User: The surface this binder covers on its target, the CdiI immunity protein domain-containing protein from a Verrucomicrobiota bacterium, is largely greasy and aromatic: Y69, W70, Y73, Y74, M88, V89, I92, L93 and W96, all on helices. Charged residues such as D63, R65, D66, D77 and K95 lie among and around them. Here are the two chains.

Target sequence: MAMEQRILERVSREFKDSDWDAVVQLLESYVGPESDRVRWDILQLSEGGVEKVRDYIKAAQTDYRDILYWAEYYKDDPMLRGRDPKKMVDEILAKWGKKNE
Starting binder sequence: MYEEISNLVKDYLNGNIKKDKEDLKEFIKLAKSLLKGYVKTLASSEDESNKKEAEKKLKETDELIEELEKRAQ

Folding the sequences together gives this model.
């Protein structure tokens, strides 16, 4: 059993029974540094949505330190608090990346 | 995330992107928060590689934000 039991217990509490196998498989697919910390943080960010787990796994494979920032420090900033971190970053890049606007 | 936002700041400073001052002021607040929060995450790591990266990125971040703030005046 590669995952900590607390992670499996959180999956069972926060996701629909039909999603449990998919969520566990997604979390197991992350093999990078600090794996159980990253997996826990992904669950916190995903708020019971399996599609968010899929998106955050992709983000972790790009740079897991984004996941740590978003789950552990982002919410403490009054400027950012209450906003979805990945969506906000994507919106900034889309809005500002338009050179003719 | 850090590289994407910092490169966007550099593109603005180099004249590759044009934005009015009200858009710039909002962007400065968001970029400062995001870039500094990421650097703080790295600095809190026990991994020495992340700590060294945090020192470099802190200096880079401070320089970028200072220049952005000059443009917003």
């Amino acid at each position: 059993m590669a995952m900590e039991q607390r992670i499996l217990e959180r999956v069972s509490r926060e996701f629909k029974d039909s999603d449990w196998d998919a969520v566990v498989q997604l979390l197991e697919s992350y093999v990078g540094p600090e794996s159980d910390r990253v997996r826990w943080d992904i669950l916190q960010l995903s708020e019971g949505g399996v599609e968010k787990v899929r998106d955050y796994i992709k983000a972790a494979q790009t740079d897991y330190r984004d996941i740590l920032y978003w789950a552990e420090y982002y919410k403490d900033d009054p400027m950012l608090r209450g906003r979805d971190p990945k969506k906000m970053v994507d919106e900034i890049l889309a809005k500002w990346g338009k050179k003719n606007e | 995330m850090y590289e994407e936002i910092s490169n966007l700041v550099k593109d603005y400073l180099n004249g590759n992107i044009k934005k009015d001052k009200e858009d710039l002021k909002e962007f400065i607040k968001l970029a400062k928060s995001l870039l500094k929060g990421y650097v703080k995450t790295l600095a809190s790591s026990e991994d020495e590689s992340n700590k060294k990266e945090a020192e470099k990125k802190l200096k880079e971040t401070d320089e970028l934000i200072e220049e952005l703030e000059k443009r917003a005046q």

Advisor: Note that the structures and binding outcomes here are all computed; no measured affinity supports them. The starting binder lays L8, F27, L30 and L34 on the greasy helices, while its Y38 and E53 engage the target's R65.

User: Start with I65 in the binder's helix 3. Does I65->F weaken or strengthen binding to the target?

Advisor: Strengthens, by prediction, so it becomes the incumbent. Neither isoleucine nor phenylalanine steadily touches the target, so the contacts don't explain the gain. An effect within the binder itself is possible, but unproven.

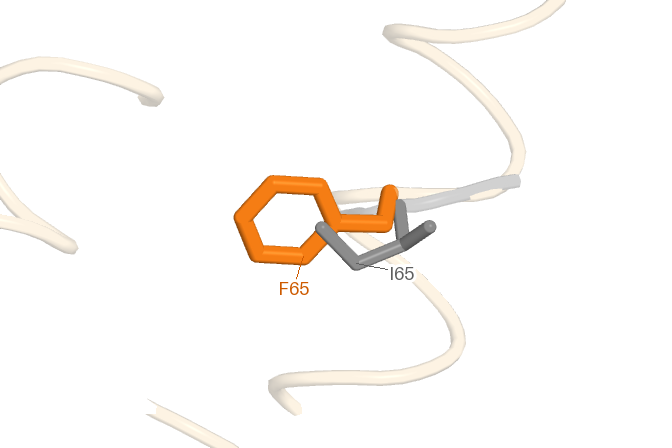
Close-up of I65->F, old side chain gray and new one orange; target residues would be blue, but none is close enough to draw. Throughout, dashed lines are the polar contacts of just the one model drawn; only those that persist from model to model count as bonds in the text.

User: Next, a triple: K29 in helix 2, E46 in a loop and E53 in helix 3. If K29->L/E46->P/E53->L were made, would binding to the target suffer?

Advisor: Yes, binding is predicted to suffer, and the incumbent stays. L29 still covers the target's M79, and P46 only grazes R37. E53, however, gives up its salt bridge with R65, and the binder's Y38 loses its hydrogen bond to R65 too. Lost charge pairing may be the cause, but this step can't separate the three.

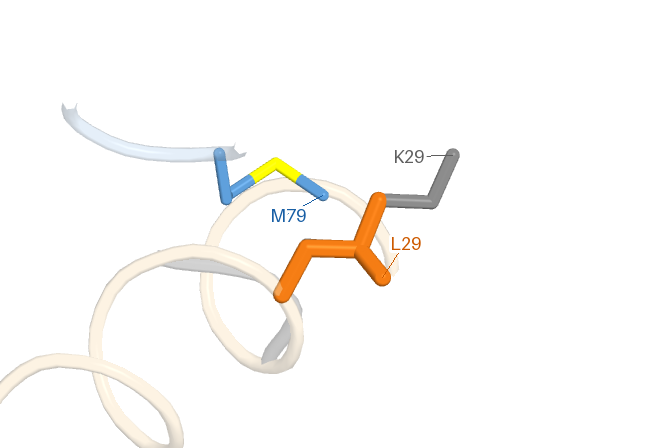
Close-up of K29->L beside the target's M79.

User: So if I introduce E53->L by itself, does binding go down?

Advisor: Yes, it is predicted to drop, and the incumbent stays. The same two contacts with R65 vanish: the salt bridge from E53 and the hydrogen bond from Y38. Leucine has no charge to offer an arginine, which probably accounts for the loss here and may do so in the triple.

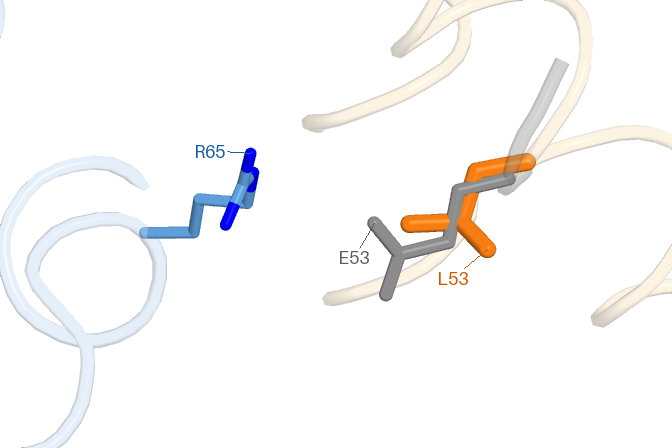
Close-up of E53->L beside the target's R65.

User: In which direction does L8->Y/L24->R/T41->V push binding? L8 is in helix 1, the other two in helix 2.

Advisor: Sharply downward, the model predicts; the incumbent stays. Y8 keeps W96 and gains a hydrogen bond to its backbone, but leaves L93. R24 loses L24's light touch on W96, while V41 still covers L68, Y69 and Y73. Elsewhere, L34 comes off M88 and V89. Weaker greasy packing is a plausible reason, though no single replacement can be blamed.

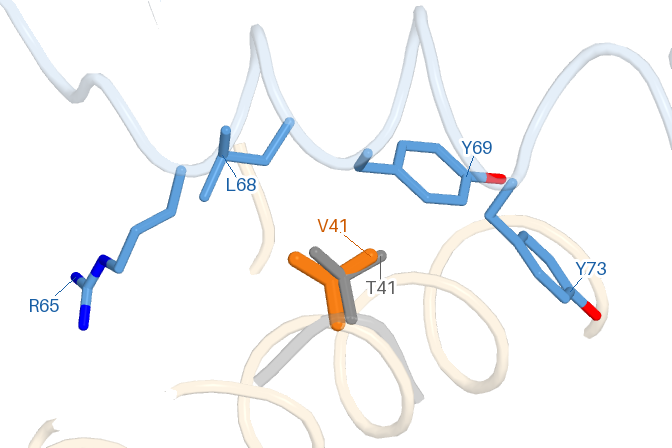
Close-up of T41->V beside the target's R65, L68, Y69 and Y73.

User: Does I5->E/E26->Q/S45->A weaken or strengthen binding? That's helix 1, helix 2 and a loop.

Advisor: Weakens, and by a large predicted margin; the incumbent stays. I5 had lightly touched V89 and L93, E26 had touched K95, and S45 had touched E34. The model can't place the new trio reliably, so its contacts can't be read. A charged glutamate facing V89 and L93 is one likely problem among three changes.

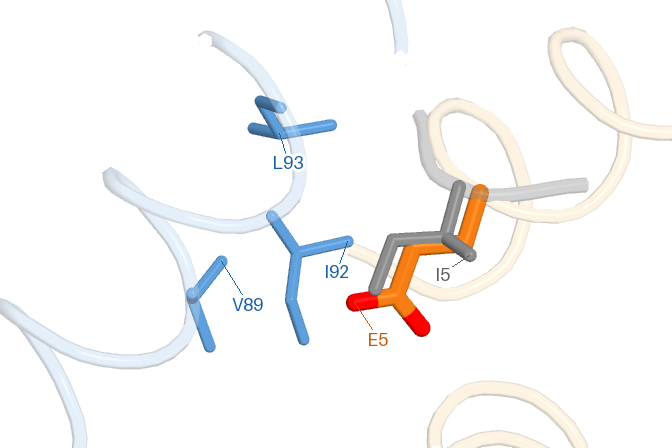
Close-up of I5->E beside the target's V89, I92 and L93.

User: If E4->R/S33->F/L42->I were made, in helix 1 and twice in helix 2, would binding suffer?

Advisor: Yes, severely, by prediction, and the incumbent stays. R4 still rests on L93 and I42 on R65. S33 had hydrogen-bonded to D77; F33 leans on D77 and L80 instead, with its backbone bonding to Y69. L34 also loses M88, and K40 loses Y73. Phenylalanine's side chain can't replace serine's hydrogen bond, which may contribute, but the three are untested singly.

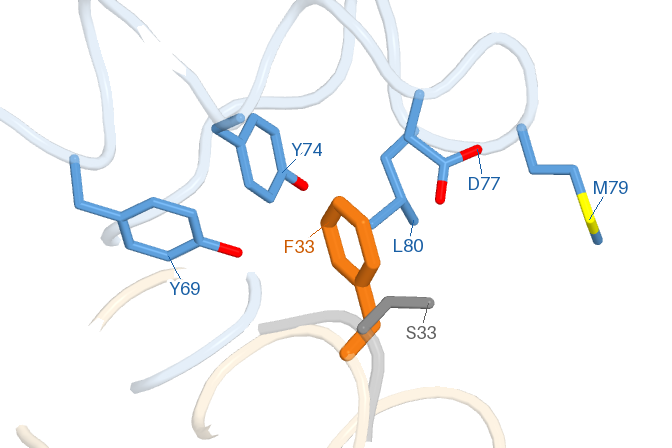
Close-up of S33->F beside the target's Y69, Y74, D77, M79 and L80.

User: So if I introduce only K29->L, does binding go down?

Advisor: No, it is predicted to hold steady, so the incumbent stays. L29 covers M79 just as K29 did, and Y38 also comes to rest on D66. The carbon chain of lysine and the side chain of leucine can both cover a greasy methionine, which probably explains the tie.

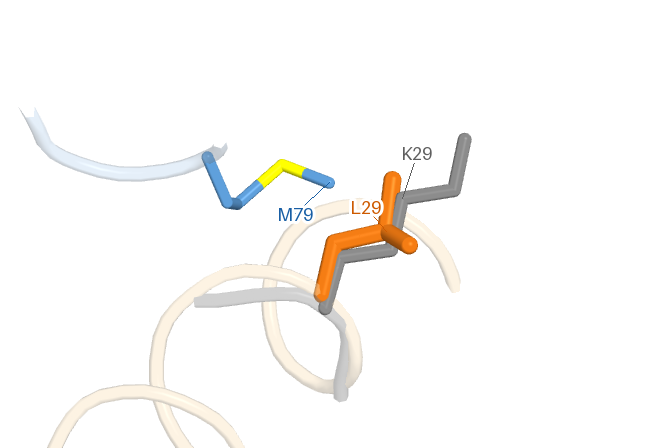
Close-up of K29->L, made alone, beside the target's M79.

User: In which direction does I17->A/G37->K/S45->G push binding? I17 and S45 are in loops, G37 in helix 2.

Advisor: Steeply downward, as predicted; the incumbent stays. I17 had packed against W96, while G37 and S45 had lightly touched Y69 and E34. No dependable placement emerges for the new version, so the contacts can't settle the matter. Alanine offers W96 less greasy surface, a possible factor alongside the other two changes.

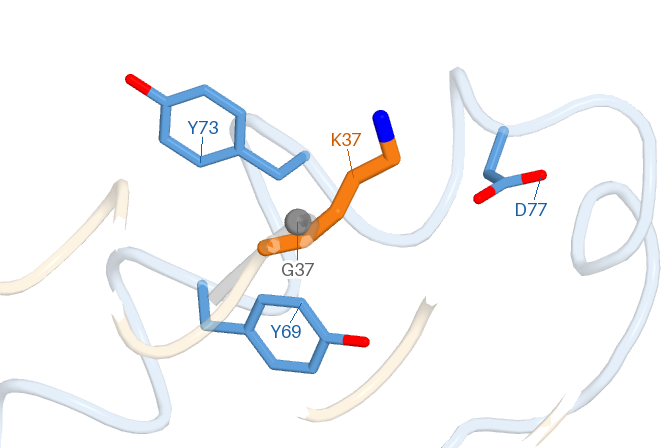
Close-up of G37->K beside the target's Y69, Y73 and D77.

User: Does L24->H, in helix 2, weaken or strengthen binding?

Advisor: Weakens, according to the prediction, and the incumbent stays. H24 loses L24's light touch on W96. K19 loses both W96 and its hydrogen bond to the backbone of K95, and L34 loses M88. New contacts from D23 and E26 to W96, and from I5 to V89, evidently don't compensate. Histidine is more polar than leucine, which may suit this greasy edge less well.

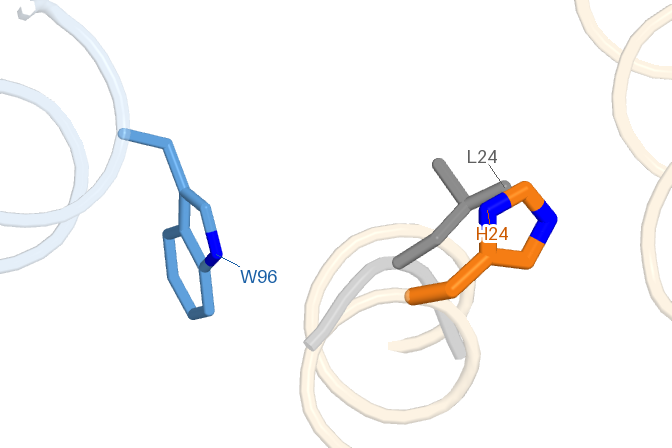
Close-up of L24->H beside the target's W96.

User: If E4->R/I5->V/L8->F were made, all in helix 1, would binding suffer?

Advisor: Yes, heavily, by prediction; the incumbent stays. On paper the new residues do well: R4 keeps L93 and gains a salt bridge with D90, V5 covers V89, and F8 keeps L93 and W96 while adding G97. Yet M1 loses its backbone hydrogen bond to D66, Y12 loses W96 and L34 loses V89. Those losses may matter, but the contacts don't clearly explain so large a fall.

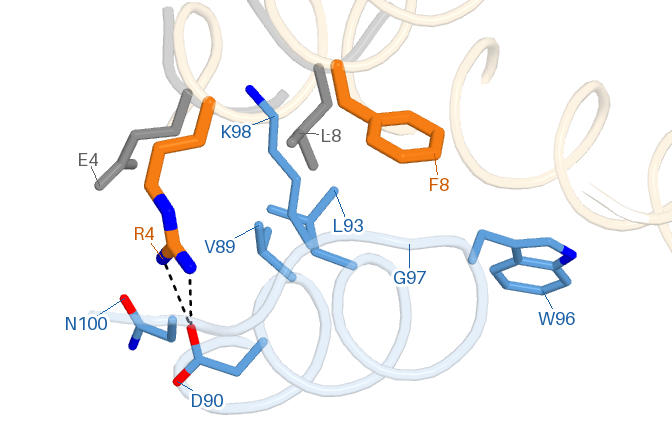
Close-up of L8->F and E4->R beside target residues including V89, D90, L93, W96 and G97.

User: So if I introduce K19->G/K29->L/S45->N, does binding go down? K19 and S45 are loop residues.

Advisor: No, it is predicted to go up, and this triple becomes the incumbent. G19 loses K19's hydrogen bond to the backbone of K95 and barely grazes W96. L29 keeps M79, and N45 gains a hydrogen bond to E34. E26 also forms a salt bridge with R83, and S33's backbone bonds to Y69. The added polar contacts may outweigh the loss. K29->L alone was steady, but the other two aren't separated.

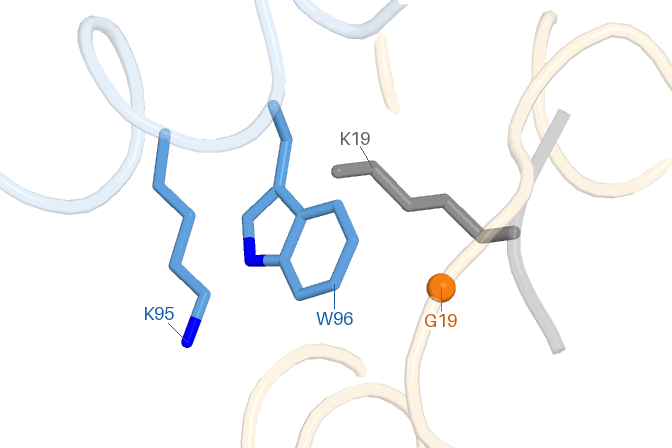
Close-up of K19->G beside the target's K95 and W96.

User: In which direction does L8->I/Y38->L/L42->K push binding, with one change in helix 1 and two in helix 2?

Advisor: Far downward, by prediction, so the incumbent stays. I8 keeps W96 but trades L93 for G97, and K42 still lies on R65. L38 packs on Y69 but gives up Y38's hydrogen bonds to D63 and R65. Leucine's side chain can't form those bonds, a likely contributor, though the changes came together.

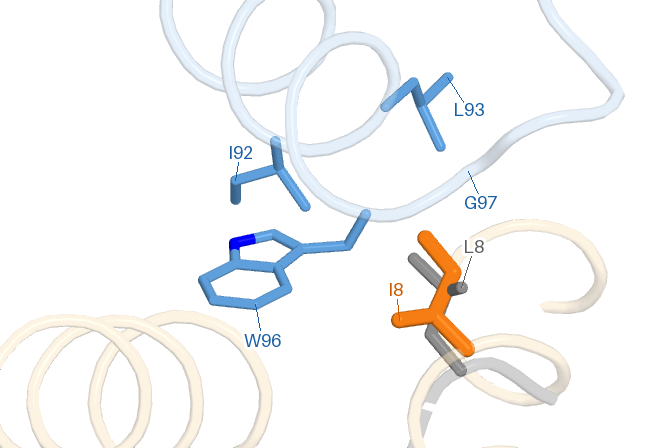
Close-up of L8->I beside the target's I92, L93, W96 and G97.

User: Does E48->P, in helix 3, weaken or strengthen binding?

Advisor: Neither; it's predicted to stay steady, and the incumbent remains. Neither side chain steadily touches the target, which probably explains the small effect.

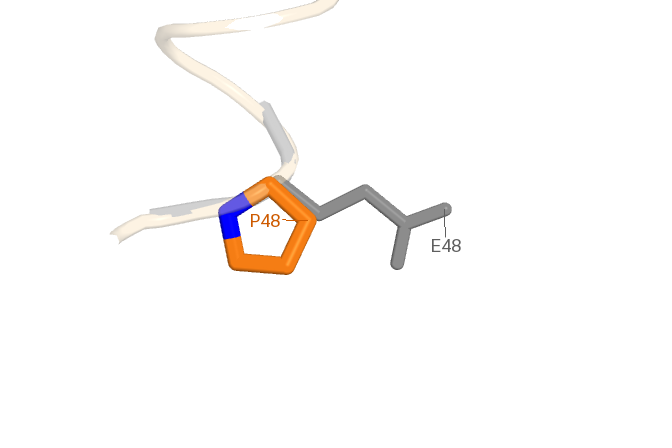
Close-up of E48->P, with no target residue close enough to draw.

User: If L8->I were made alone, would binding suffer?

Advisor: No, it is predicted to hold steady; the incumbent stays. I8 again keeps W96 and swaps L93 for G97, although L29 loses M79 and L30 loses I92. Isoleucine is as greasy as leucine and much the same size, which may be why it is tolerated.

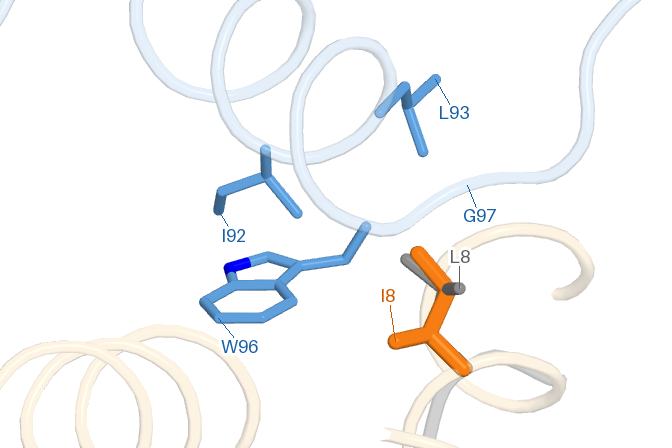
Close-up of L8->I, made alone, beside the target's I92, L93, W96 and G97.

User: So if I introduce M1->L/I17->V/L42->M, does binding go down? The first two are in loops, the third in helix 2.

Advisor: Yes, it drops a long way in the prediction, and the incumbent stays. M1 had covered Y69, W70 and V89 with a backbone hydrogen bond to D66; I17 had met W96, and L42 had met R65. The new pose is too uncertain to read. All three replacements remain greasy, so simple polarity doesn't explain the fall.

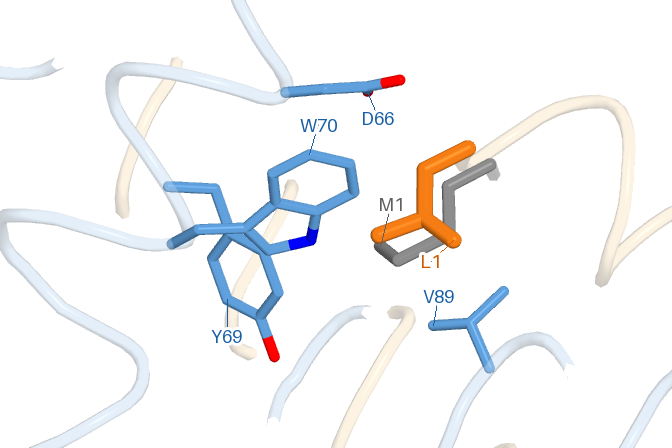
Close-up of M1->L beside the target's D66, Y69, W70 and V89.

User: In which direction does S6->A/L8->I/S44->N push binding? That's helix 1 twice, then helix 2.

Advisor: Nowhere, by prediction; it stays put, as does the incumbent. Position 6 has no steady target contact either way. I8 keeps W96, and N44 stays on Y73 and adds a hydrogen bond to it. L34 loses V89, so gains and losses may roughly cancel.

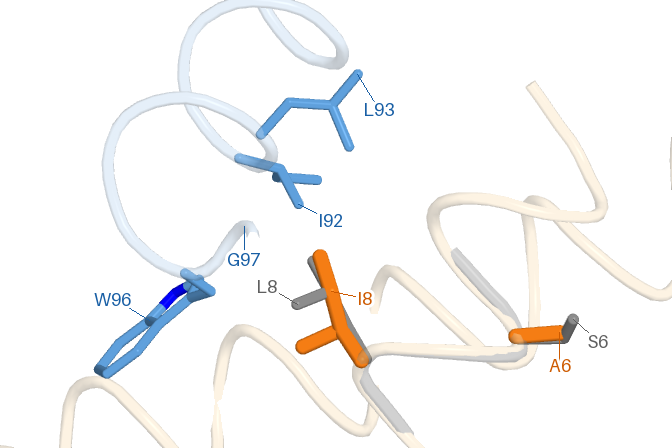
Close-up of L8->I and S6->A beside the target's I92, L93, W96 and G97.

User: Does K25->R, in helix 2, weaken or strengthen binding?

Advisor: Neither; the prediction is steady, and the incumbent stays. Both side chains are positively charged and neither steadily touches the target, so little change is unsurprising.

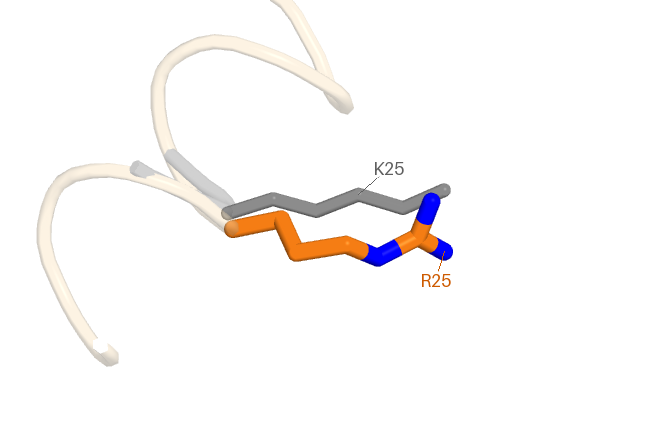
Close-up of K25->R, with no target residue close enough to draw.

User: If I5->L were made, in helix 1, would binding suffer?

Advisor: No, it is expected to hold steady, and the incumbent stays. I5 packs on L93; L5 touches L93 and I92 only lightly. S33's backbone loses its bond to Y69, while Y38 gains contact with D63. The similar size and greasiness of the two side chains may explain the tie.

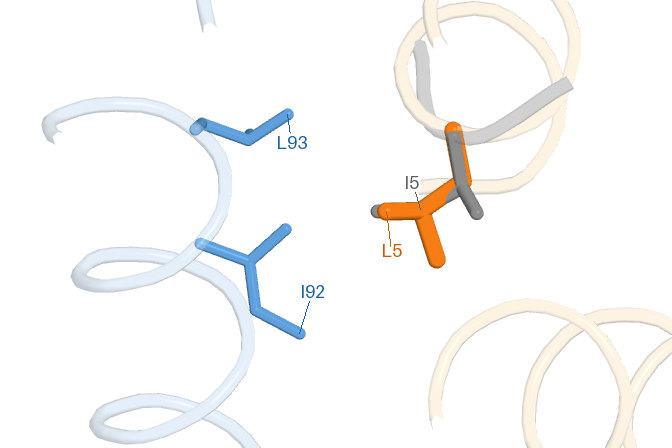
Close-up of I5->L beside the target's I92 and L93.

User: Which design finishes best, then?

Advisor: The one carrying I65->F and K19->G/K29->L/S45->N, predicted to bind better than the start.

Final binder sequence: MYEEISNLVKDYLNGNIKGDKEDLKEFILLAKSLLKGYVKTLASNEDESNKKEAEKKLKETDELFEELEKRAQ

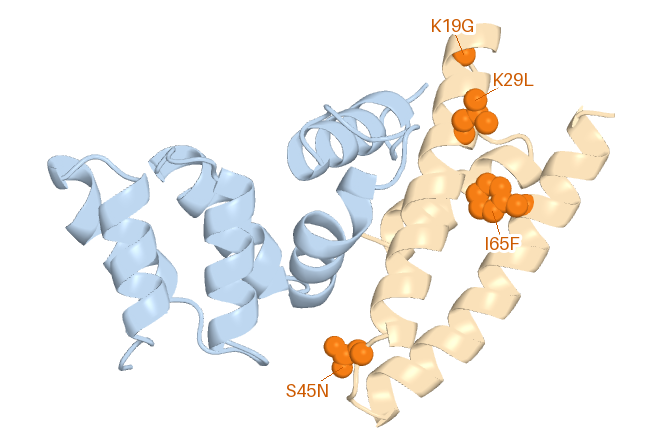
The whole final complex, target pale blue and binder pale orange, with side chains that differ from the start as orange spheres.

User: So what does this target want from a binder?

Advisor: The predictions favor greasy side chains over its helices: L8, F27, L30 and L34 against M88, V89, I92, L93 and W96. Isoleucine also serves at 8, and leucine at 5. Keep 24 greasy, since histidine alone costs binding. Keep an acid at 53 for R65, the clearest charge lesson.

Other advice is less certain. Y38, bonded to D63 and R65, and S33, bonded to D77, look worth keeping, but were changed only in groups. So were M1, I17 and L42, whose groups all fared far worse. Asparagine at 45 reaches E34 in a winning group, while alanine and glycine there appear in losing ones. Position 29 accepts lysine or leucine over M79, and 25 and 48 tolerate the changes tried. Avoid placing charge against the V89 and L93 patch, or judging a design by one new contact: R4's salt bridge with D90 came with a large predicted loss.